Biochemist: The target is PTS sugar transporter subunit IIA from Betaproteobacteria.

Target sequence: MAECAQREEDSMTNDIAQIASWLQPQDIVFDADVRDRSHALEFAAATICGARGLDPAPVFRALWRREQTGSTALGEGFAIPHACIGGIAQPTTLFIRTRHAIAFDAPDGKPVSQLLAIMVPEGGARDDHLQLLALVGRLFSDRPFRAQLDGAPDAAAAADAFRAGIARVVSALGT

Starting minibinder sequence: QDFLEDVEKMIEKMAKTENEEAKEYAENILILYEAFKDDEDQKEKLKKKIEKARKVAKERFGIDLP

Modelled complex:
């Protein structure tokens, strides 16, 4: 009984720590030359799939279909396009800063220049998926994270911003 | 306080439906809620988004939300 409670806490901590490890500098693209929302999603699909030997067409279609349910923009220039896709064993992320801000039907009416694309495995538990999205929402609410990310001059600095922001969110959950 | 509780109930109800589009719409609401629930300057925008979400849920998915 005590071991089960210990392992449950360790599993949640490991999931959060794994999210931070997903955003290495190679998972971060600066100065992306995309012209609109559909091109941004196509770019994200091509980038994720090219790195993994996957076909980008079904991934783009999943991201686009998901976007049509309702915009994934949060406001303040940030969007979190996400979808369930086949061919992956664990959640996969890509951060993109665009060369020019693009229209994304954001709730504040502002164009988007920063995207965190999140792909999750088909057949995964929905509760795990919801916890991941909730964590991303909490991360976006962290003002120091957004300031550090906005000021990041390159992929290594952006990766540091994600690591530091996730650590703060995890610490707040533990208090 | 009642507003945040109503949003949580809304998310739970939509997440339990068999309609995949409704579940996806609930995900959008969850992310916005988590991002802005403690931001007083953004609370009015969140309330307007939630009122629209209640309408969309009824009209598109046939779900009555609190």
């Amino acid at each position: 009984m005590a071991e089960c409670a210990q392992r449950e806490e360790d599993s949640m901590t490991n999931d959060i720590a794994q999210i931070a490890s997903w955003l290495q500098p190679q998972d971060i693209v600066f100065d992306a030359d995309v012209r609109d929302r559909s091109h941004a999603l196509e770019f994200a699909a091509a980038t994720i799939c090219g790195a993994r030997g996957l076909d980008p067409a079904p991934v783009f279609r999943a991201l686009w279909r998901r976007e049509q349910t309702g915009s994934t923009a949060l406001g303040e220039g940030f969007a979190i396009p996400h979808a369930c896709i086949g061919g992956i064993a664990q959640p996969t992320t890509l951060f993109i800063r665009t060369r020019h801000a693009i229209a994304f039907d954001a709730p504040d009416g502002k164009p988007v220049s920063q995207l965190l694309a999140i792909m999750v495995p088909e057949g995964g538990a929905r509760d795990d998926h919801l916890q991941l999205l909730a964590l991303v929402g909490r991360l976006f609410s962290d003002r120091p994270f957004r300031a550090q990310l906005d000021g990041a001059p390159d992929a290594a600095a952006a990766a540091d911003a994600f690591r530091a922001g996730i650590a703060r969110v995890v610490s707040a959950l533990g208090t | 306080q009642d507003f945040l509780e109503d949003v949580e109930k809304m998310i739970e109800k939509m997440a339990k439906t068999e309609n995949e589009e409704a579940k996806e719409y609930a995900e959008n609401i969850l992310i916005l809620y988590e991002a802005f629930k403690d931001d007083e300057d953004q609370k009015e925008k969140l309330k307007k988004k939630i009122e629209k979400a209640r309408k969309v849920a009824k009209e598109r998915f046939g779900i009555d939300l609190p």

Structural biologist: All structures and effects here come from comparing computed predictions, and none is measured.

Biochemist: What does L30F+A35F do to the binder in the first round?

Structural biologist: Predicted binding is reduced, so the starting sequence remains the working design. F30 lies against target L130 and A134, as leucine did. F35 trades target G137 for L74, F140 and S141, while binder E34 loses its contact with target G137 and binder Q42 its hydrogen bond to target E76. The rings may crowd the interface, though either could be responsible.

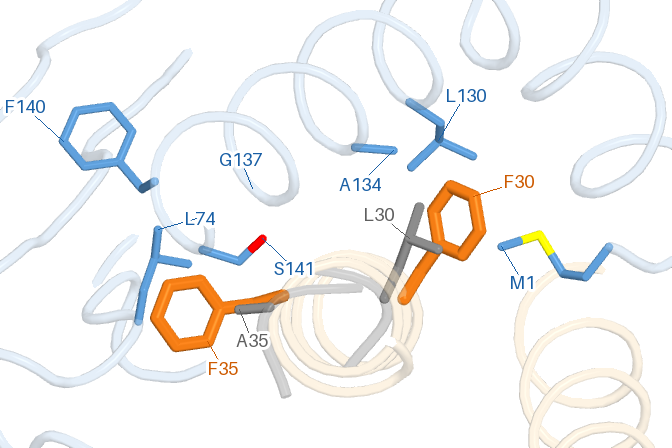
A35F and L30F near target L74, L130, A134, G137, F140 and S141, with old side chains gray, new ones orange and target residues blue. Dashes in these pictures mark polar contacts in a single prediction; the text follows the consensus of the predictions, so the two can differ.

Biochemist: What about K49E+F61Y, in helix 3?

Structural biologist: The pair is predicted to boost binding and enters the working design. K49 had no stable partner, whereas E49 rests against target P107. Y61 only grazes target T69. Binder D41 also gains a salt bridge to target R143, and binder K45 meets target D108. Helix 3 seems better engaged, but neither mutation can take the credit alone.

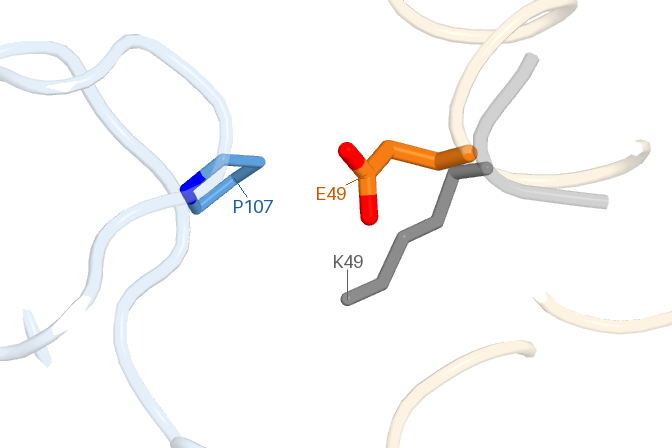
K49E beside target P107.

Biochemist: How does E20Q+E21D fare?

Structural biologist: It reduces predicted binding and is dropped. In helix 2, D21 exchanges a glancing contact with target T69 for a salt bridge to target R65. Neutral Q20, however, loses the salt bridge to target R126. That loss may outweigh the gain, though the mutations are not separated.

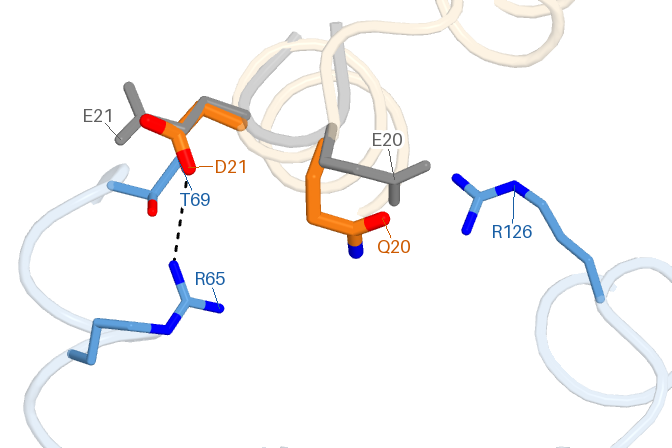
E21D and E20Q with target R65, T69 and R126.

Biochemist: And E27M+K37Q?

Structural biologist: Predicted binding is greatly reduced, and the working design stands. The variant cannot be placed reliably on the target, so only the old contacts offer clues. Binder K37, in a loop, had no lasting contact, but E27 bridged target R66 and R126 while lying against L130 and L133. Methionine cannot balance those arginines, making E27M the likelier cause.

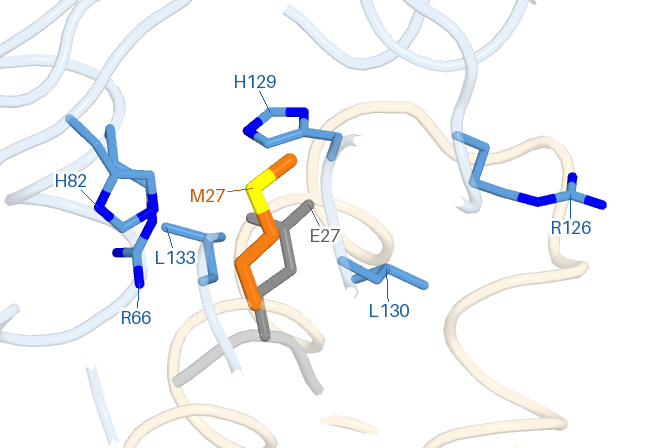
E27M among target R66, H82, R126, H129, L130 and L133.

Biochemist: What happens with E34R+Q42D?

Structural biologist: This is predicted to diminish binding sharply, so it is discarded. Again, no trustworthy arrangement emerges. Binder E34 lay along target A134, G137 and R138, forming a salt bridge with that arginine, and binder Q42 hydrogen-bonded to target E76. Each mutation would put like charges together, so either or both could repel the target.

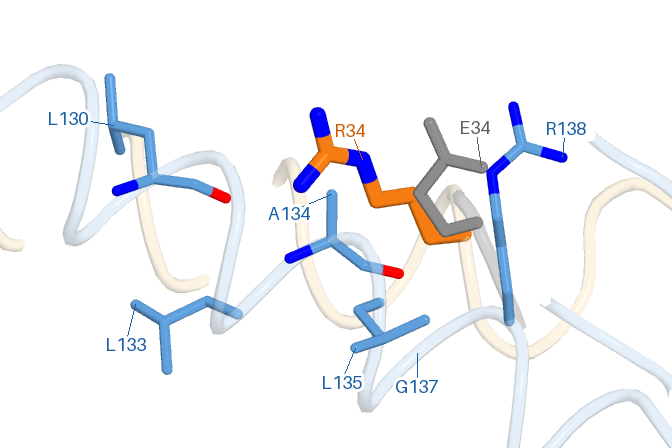
E34R, with the variant overlaid on the earlier design's pose, near target A134, G137 and R138.

Biochemist: What does K45M do by itself?

Structural biologist: Predicted binding is improved, and M45 is carried forward. Lysine touched target D108, while methionine reaches both P107 and D108. A flexible, nonpolar side chain plausibly suits the proline ring in this target loop. The gain comes even though binder D41 loses its salt bridge to target R143.

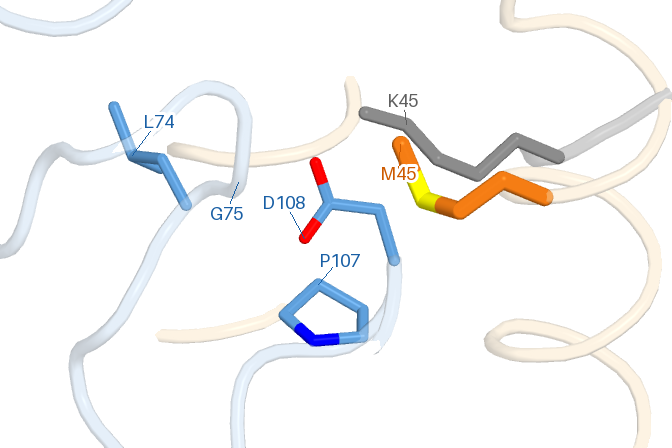
K45M with target L74, G75, P107 and D108.

Biochemist: How does E20Q+E49I compare with that working design?

Structural biologist: Its predicted binding is reduced, and neither mutation stays. I49 touches target P107 as glutamate did, and binder I31 picks up target I80. Q20 gives up the salt bridge and merely brushes target M1 and R126. Both rounds containing E20Q lose ground, which casts suspicion on it without isolating it.

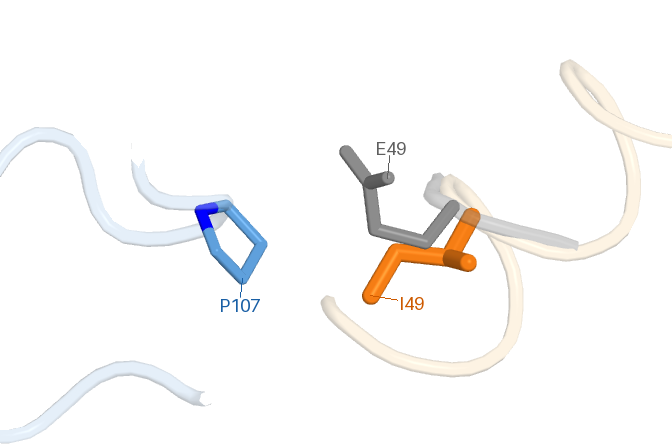
E49I next to target P107.

Biochemist: What is the effect of F36H?

Structural biologist: Predicted binding is essentially unchanged, so F36 stays. Histidine replaces packing against target L74 with a hydrogen bond to its backbone and a contact with target F140. Elsewhere, binder I31 gains target I80, and binder E24 loses its packing against target T69. The gains and losses may simply cancel.

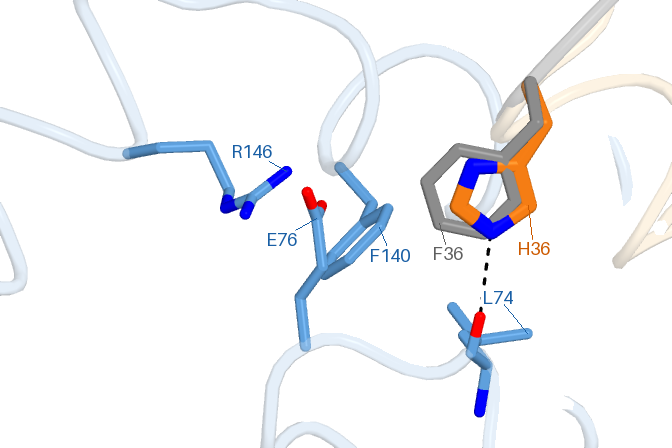
F36H near target L74, E76, F140 and R146.

Biochemist: And the round with E24Y+Q42A?

Structural biologist: Predicted binding is strongly reduced, and the pair is rejected. Y24 still lies against target R66 and T69 and keeps a backbone hydrogen bond with R66, but loses glutamate's salt bridge to target R65 and hydrogen bond to T69. A42 cannot hydrogen-bond to target E76. New contacts from binder E21 and I31 to target T69 and I80, respectively, apparently cannot replace those polar interactions.

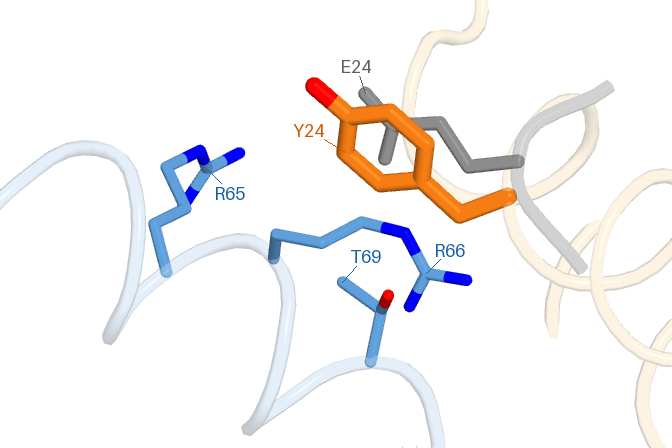
E24Y with target R65, R66 and T69.

Biochemist: What comes of K16N+F36Y?

Structural biologist: Together they are predicted to boost binding, and both join the working design. Binder position 16, in helix 1, has no regular contact before or after. Y36 keeps the packing against target L74, adds F140, and hydrogen-bonds to the L74 backbone and target E76. Binder Q42 lets go of E76, while binder E27 gains a hydrogen bond to target H129. Tyrosine may combine phenylalanine's packing with histidine's hydrogen bonding, though K16N could contribute.

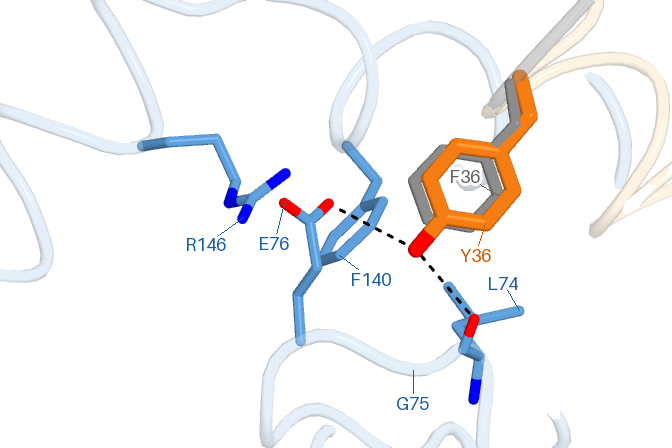
F36Y among target L74, G75, E76, F140 and R146.

Biochemist: Where does E24R+A35V lead?

Structural biologist: To reduced predicted binding, so the working design is retained. R24 loses the salt bridge to target R65 and the hydrogen bond to T69, and brings a positive charge near target R66, which is probably unfavorable. V35 adds target L74 to alanine's contacts with G137 and F140. Meanwhile, binder E20 loses its bridge to target R126, and binder E34 and Y36 lose packing against target R138 and F140, respectively.

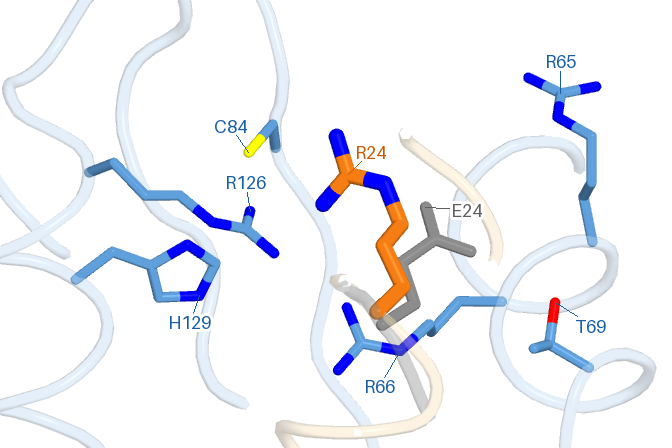
E24R near target R65, R66, T69 and R126.

Biochemist: How about E24Q+R60F?

Structural biologist: That combination is predicted to diminish binding and is set aside. Q24 still touches target R66 and hydrogen-bonds to T69, but lacks the R65 salt bridge and the backbone bond with R66. F60 loses arginine's hydrogen bond to the target T69 backbone. The missing negative charge may matter, but this round alone cannot divide the blame.

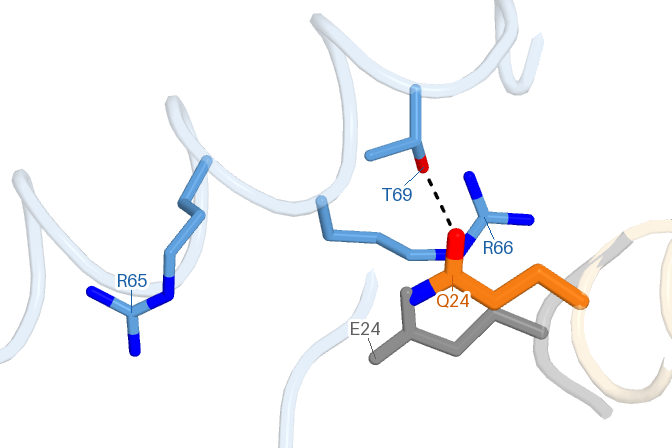
E24Q beside target R65, R66 and T69.

Biochemist: What does K23R change?

Structural biologist: It leaves predicted binding about the same and is not adopted. Either side chain lies against target R126, so like charges remain close. Binder Y36 loses its packing against target L74, and binder E20 its salt bridge to R126, which cautions against treating either contact as indispensable.

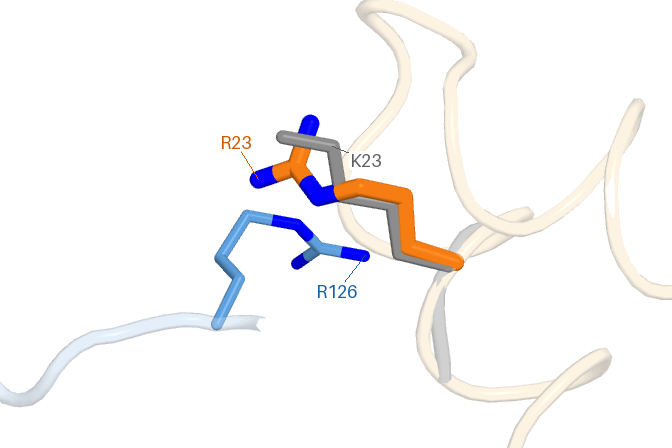
K23R alongside target R126.

Biochemist: And E24N+L30K?

Structural biologist: Predicted binding is reduced, so both are left behind. The shorter, neutral N24 retains only packing against target R66. K30 still meets target L130 and A134, but brings a charge to a nonpolar patch. Either change could be costly. Other contacts shuffle: binder A35 loses target F140, for example, and binder Q42 replaces Y36 as the partner of target E76.

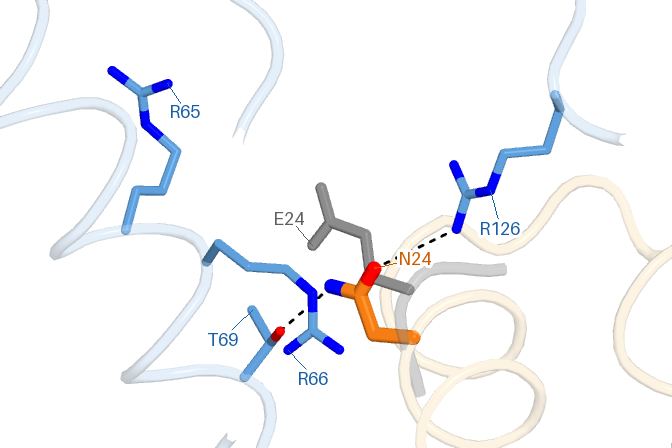
E24N with target R65, R66, T69 and R126.

Biochemist: What happens with R60Q alone?

Structural biologist: There is no appreciable change in predicted binding, and the working design keeps R60. Glutamine loses the hydrogen bond to the target T69 backbone, so that bond seems to matter little. This points toward E24Q in the earlier E24Q+R60F loss, although phenylalanine might carry its own cost.

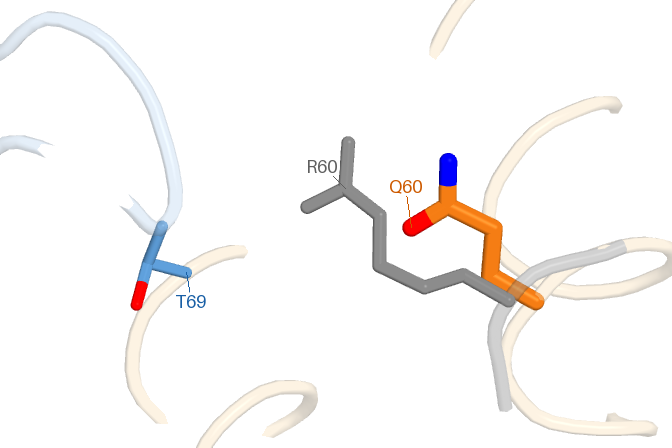
R60Q near target T69.

Biochemist: How does N28W+L32F turn out?

Structural biologist: It is predicted to diminish binding and is not kept. Binder N28 hydrogen-bonded to target R66 and the backbone of G70 and S71. Tryptophan keeps only the S71 bond and leans on target T72, while F32 adds target P107 to its L74 contact. Binder E24 also loses its hold on target T69 and its backbone bond with R66. The extra bulk may disrupt a closely fitted polar network.

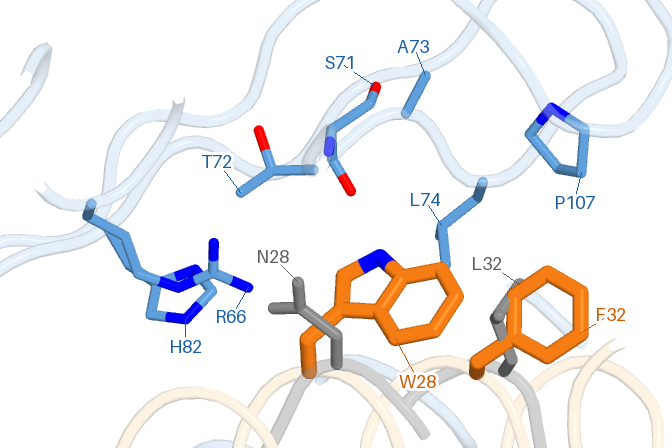
N28W and L32F among target R66, S71, T72, L74 and P107.

Biochemist: What about A15L+K43M?

Structural biologist: Predicted binding is improved, and the pair enters the working design. Binder A15 scarcely reached target L130, whereas leucine settles against it from helix 1. Binder position 43 has no consistent target contact either way. Added nonpolar packing is a plausible reason, though K43M is never tested separately. The gain survives the loss of hydrogen bonds from binder E27 to target H129 and binder Y36 to target E76.

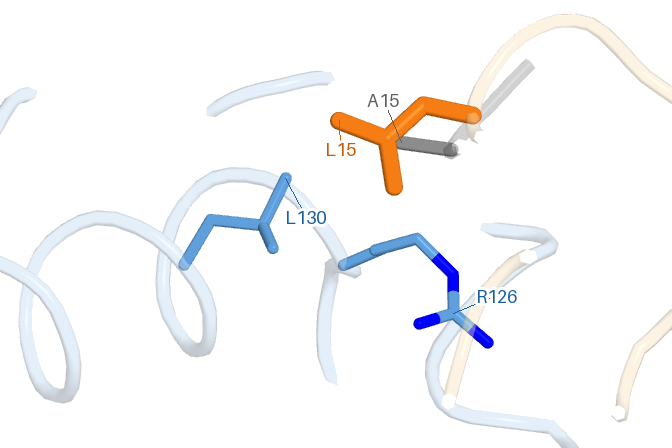
A15L with target R126 and L130.

Biochemist: And L15F?

Structural biologist: Predicted binding is effectively unchanged, so leucine remains. Phenylalanine also rests on target L130, while binder L30 loses its contact with target A134. The larger side chain appears to offer no net advantage.

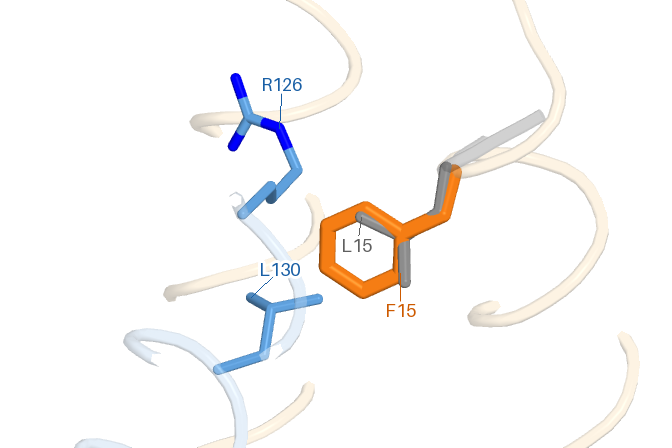
L15F with target R126 and L130.

Biochemist: Which design comes out best overall?

Structural biologist: The one carrying A15L+K16N+F36Y+K43M+K45M+K49E+F61Y. Its predicted binding is greatly improved over the start, and its interface is modelled with confidence.

Final sequence: QDFLEDVEKMIEKMLNTENEEAKEYAENILILYEAYKDDEDQMEMLKKEIEKARKVAKERYGIDLP

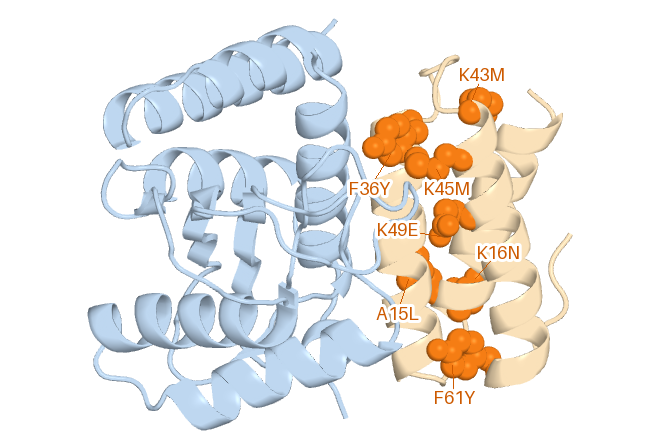
The whole final complex, with the target pale blue, the binder pale orange and side chains that differ from the start as orange spheres.

Biochemist: So what does this target want from a binder?

Structural biologist: The predictions favor a helix 2 that presents glutamates to the target's arginines: binder E24 to R65, E27 to R66 and R126, E34 to R138 and, less certainly, E20 to R126. Every replacement of these accompanies reduced predicted binding, though always alongside another mutation. They also favor a compact, polar N28 on the binder, facing the target backbone at G70 and S71.

Nonpolar contacts complete the modelled interface. Binder L15 and L30 cover target L130, binder I31 and L32 meet target L74, and a small binder A35 fits against target G137. Binder Y36 offers both a ring and a hydrogen bond near target L74 and F140. Binder M45, against target P107, is the only improvement traced to a single mutation.

The predictions argue against neutralizing or reversing those glutamates and, more tentatively, against putting a charge at binder position 30 or crowding positions 28, 30, 32 and 35 with large rings. They favor adding moderate nonpolar contact from helices 1 and 3 while preserving the charge pairing of helix 2.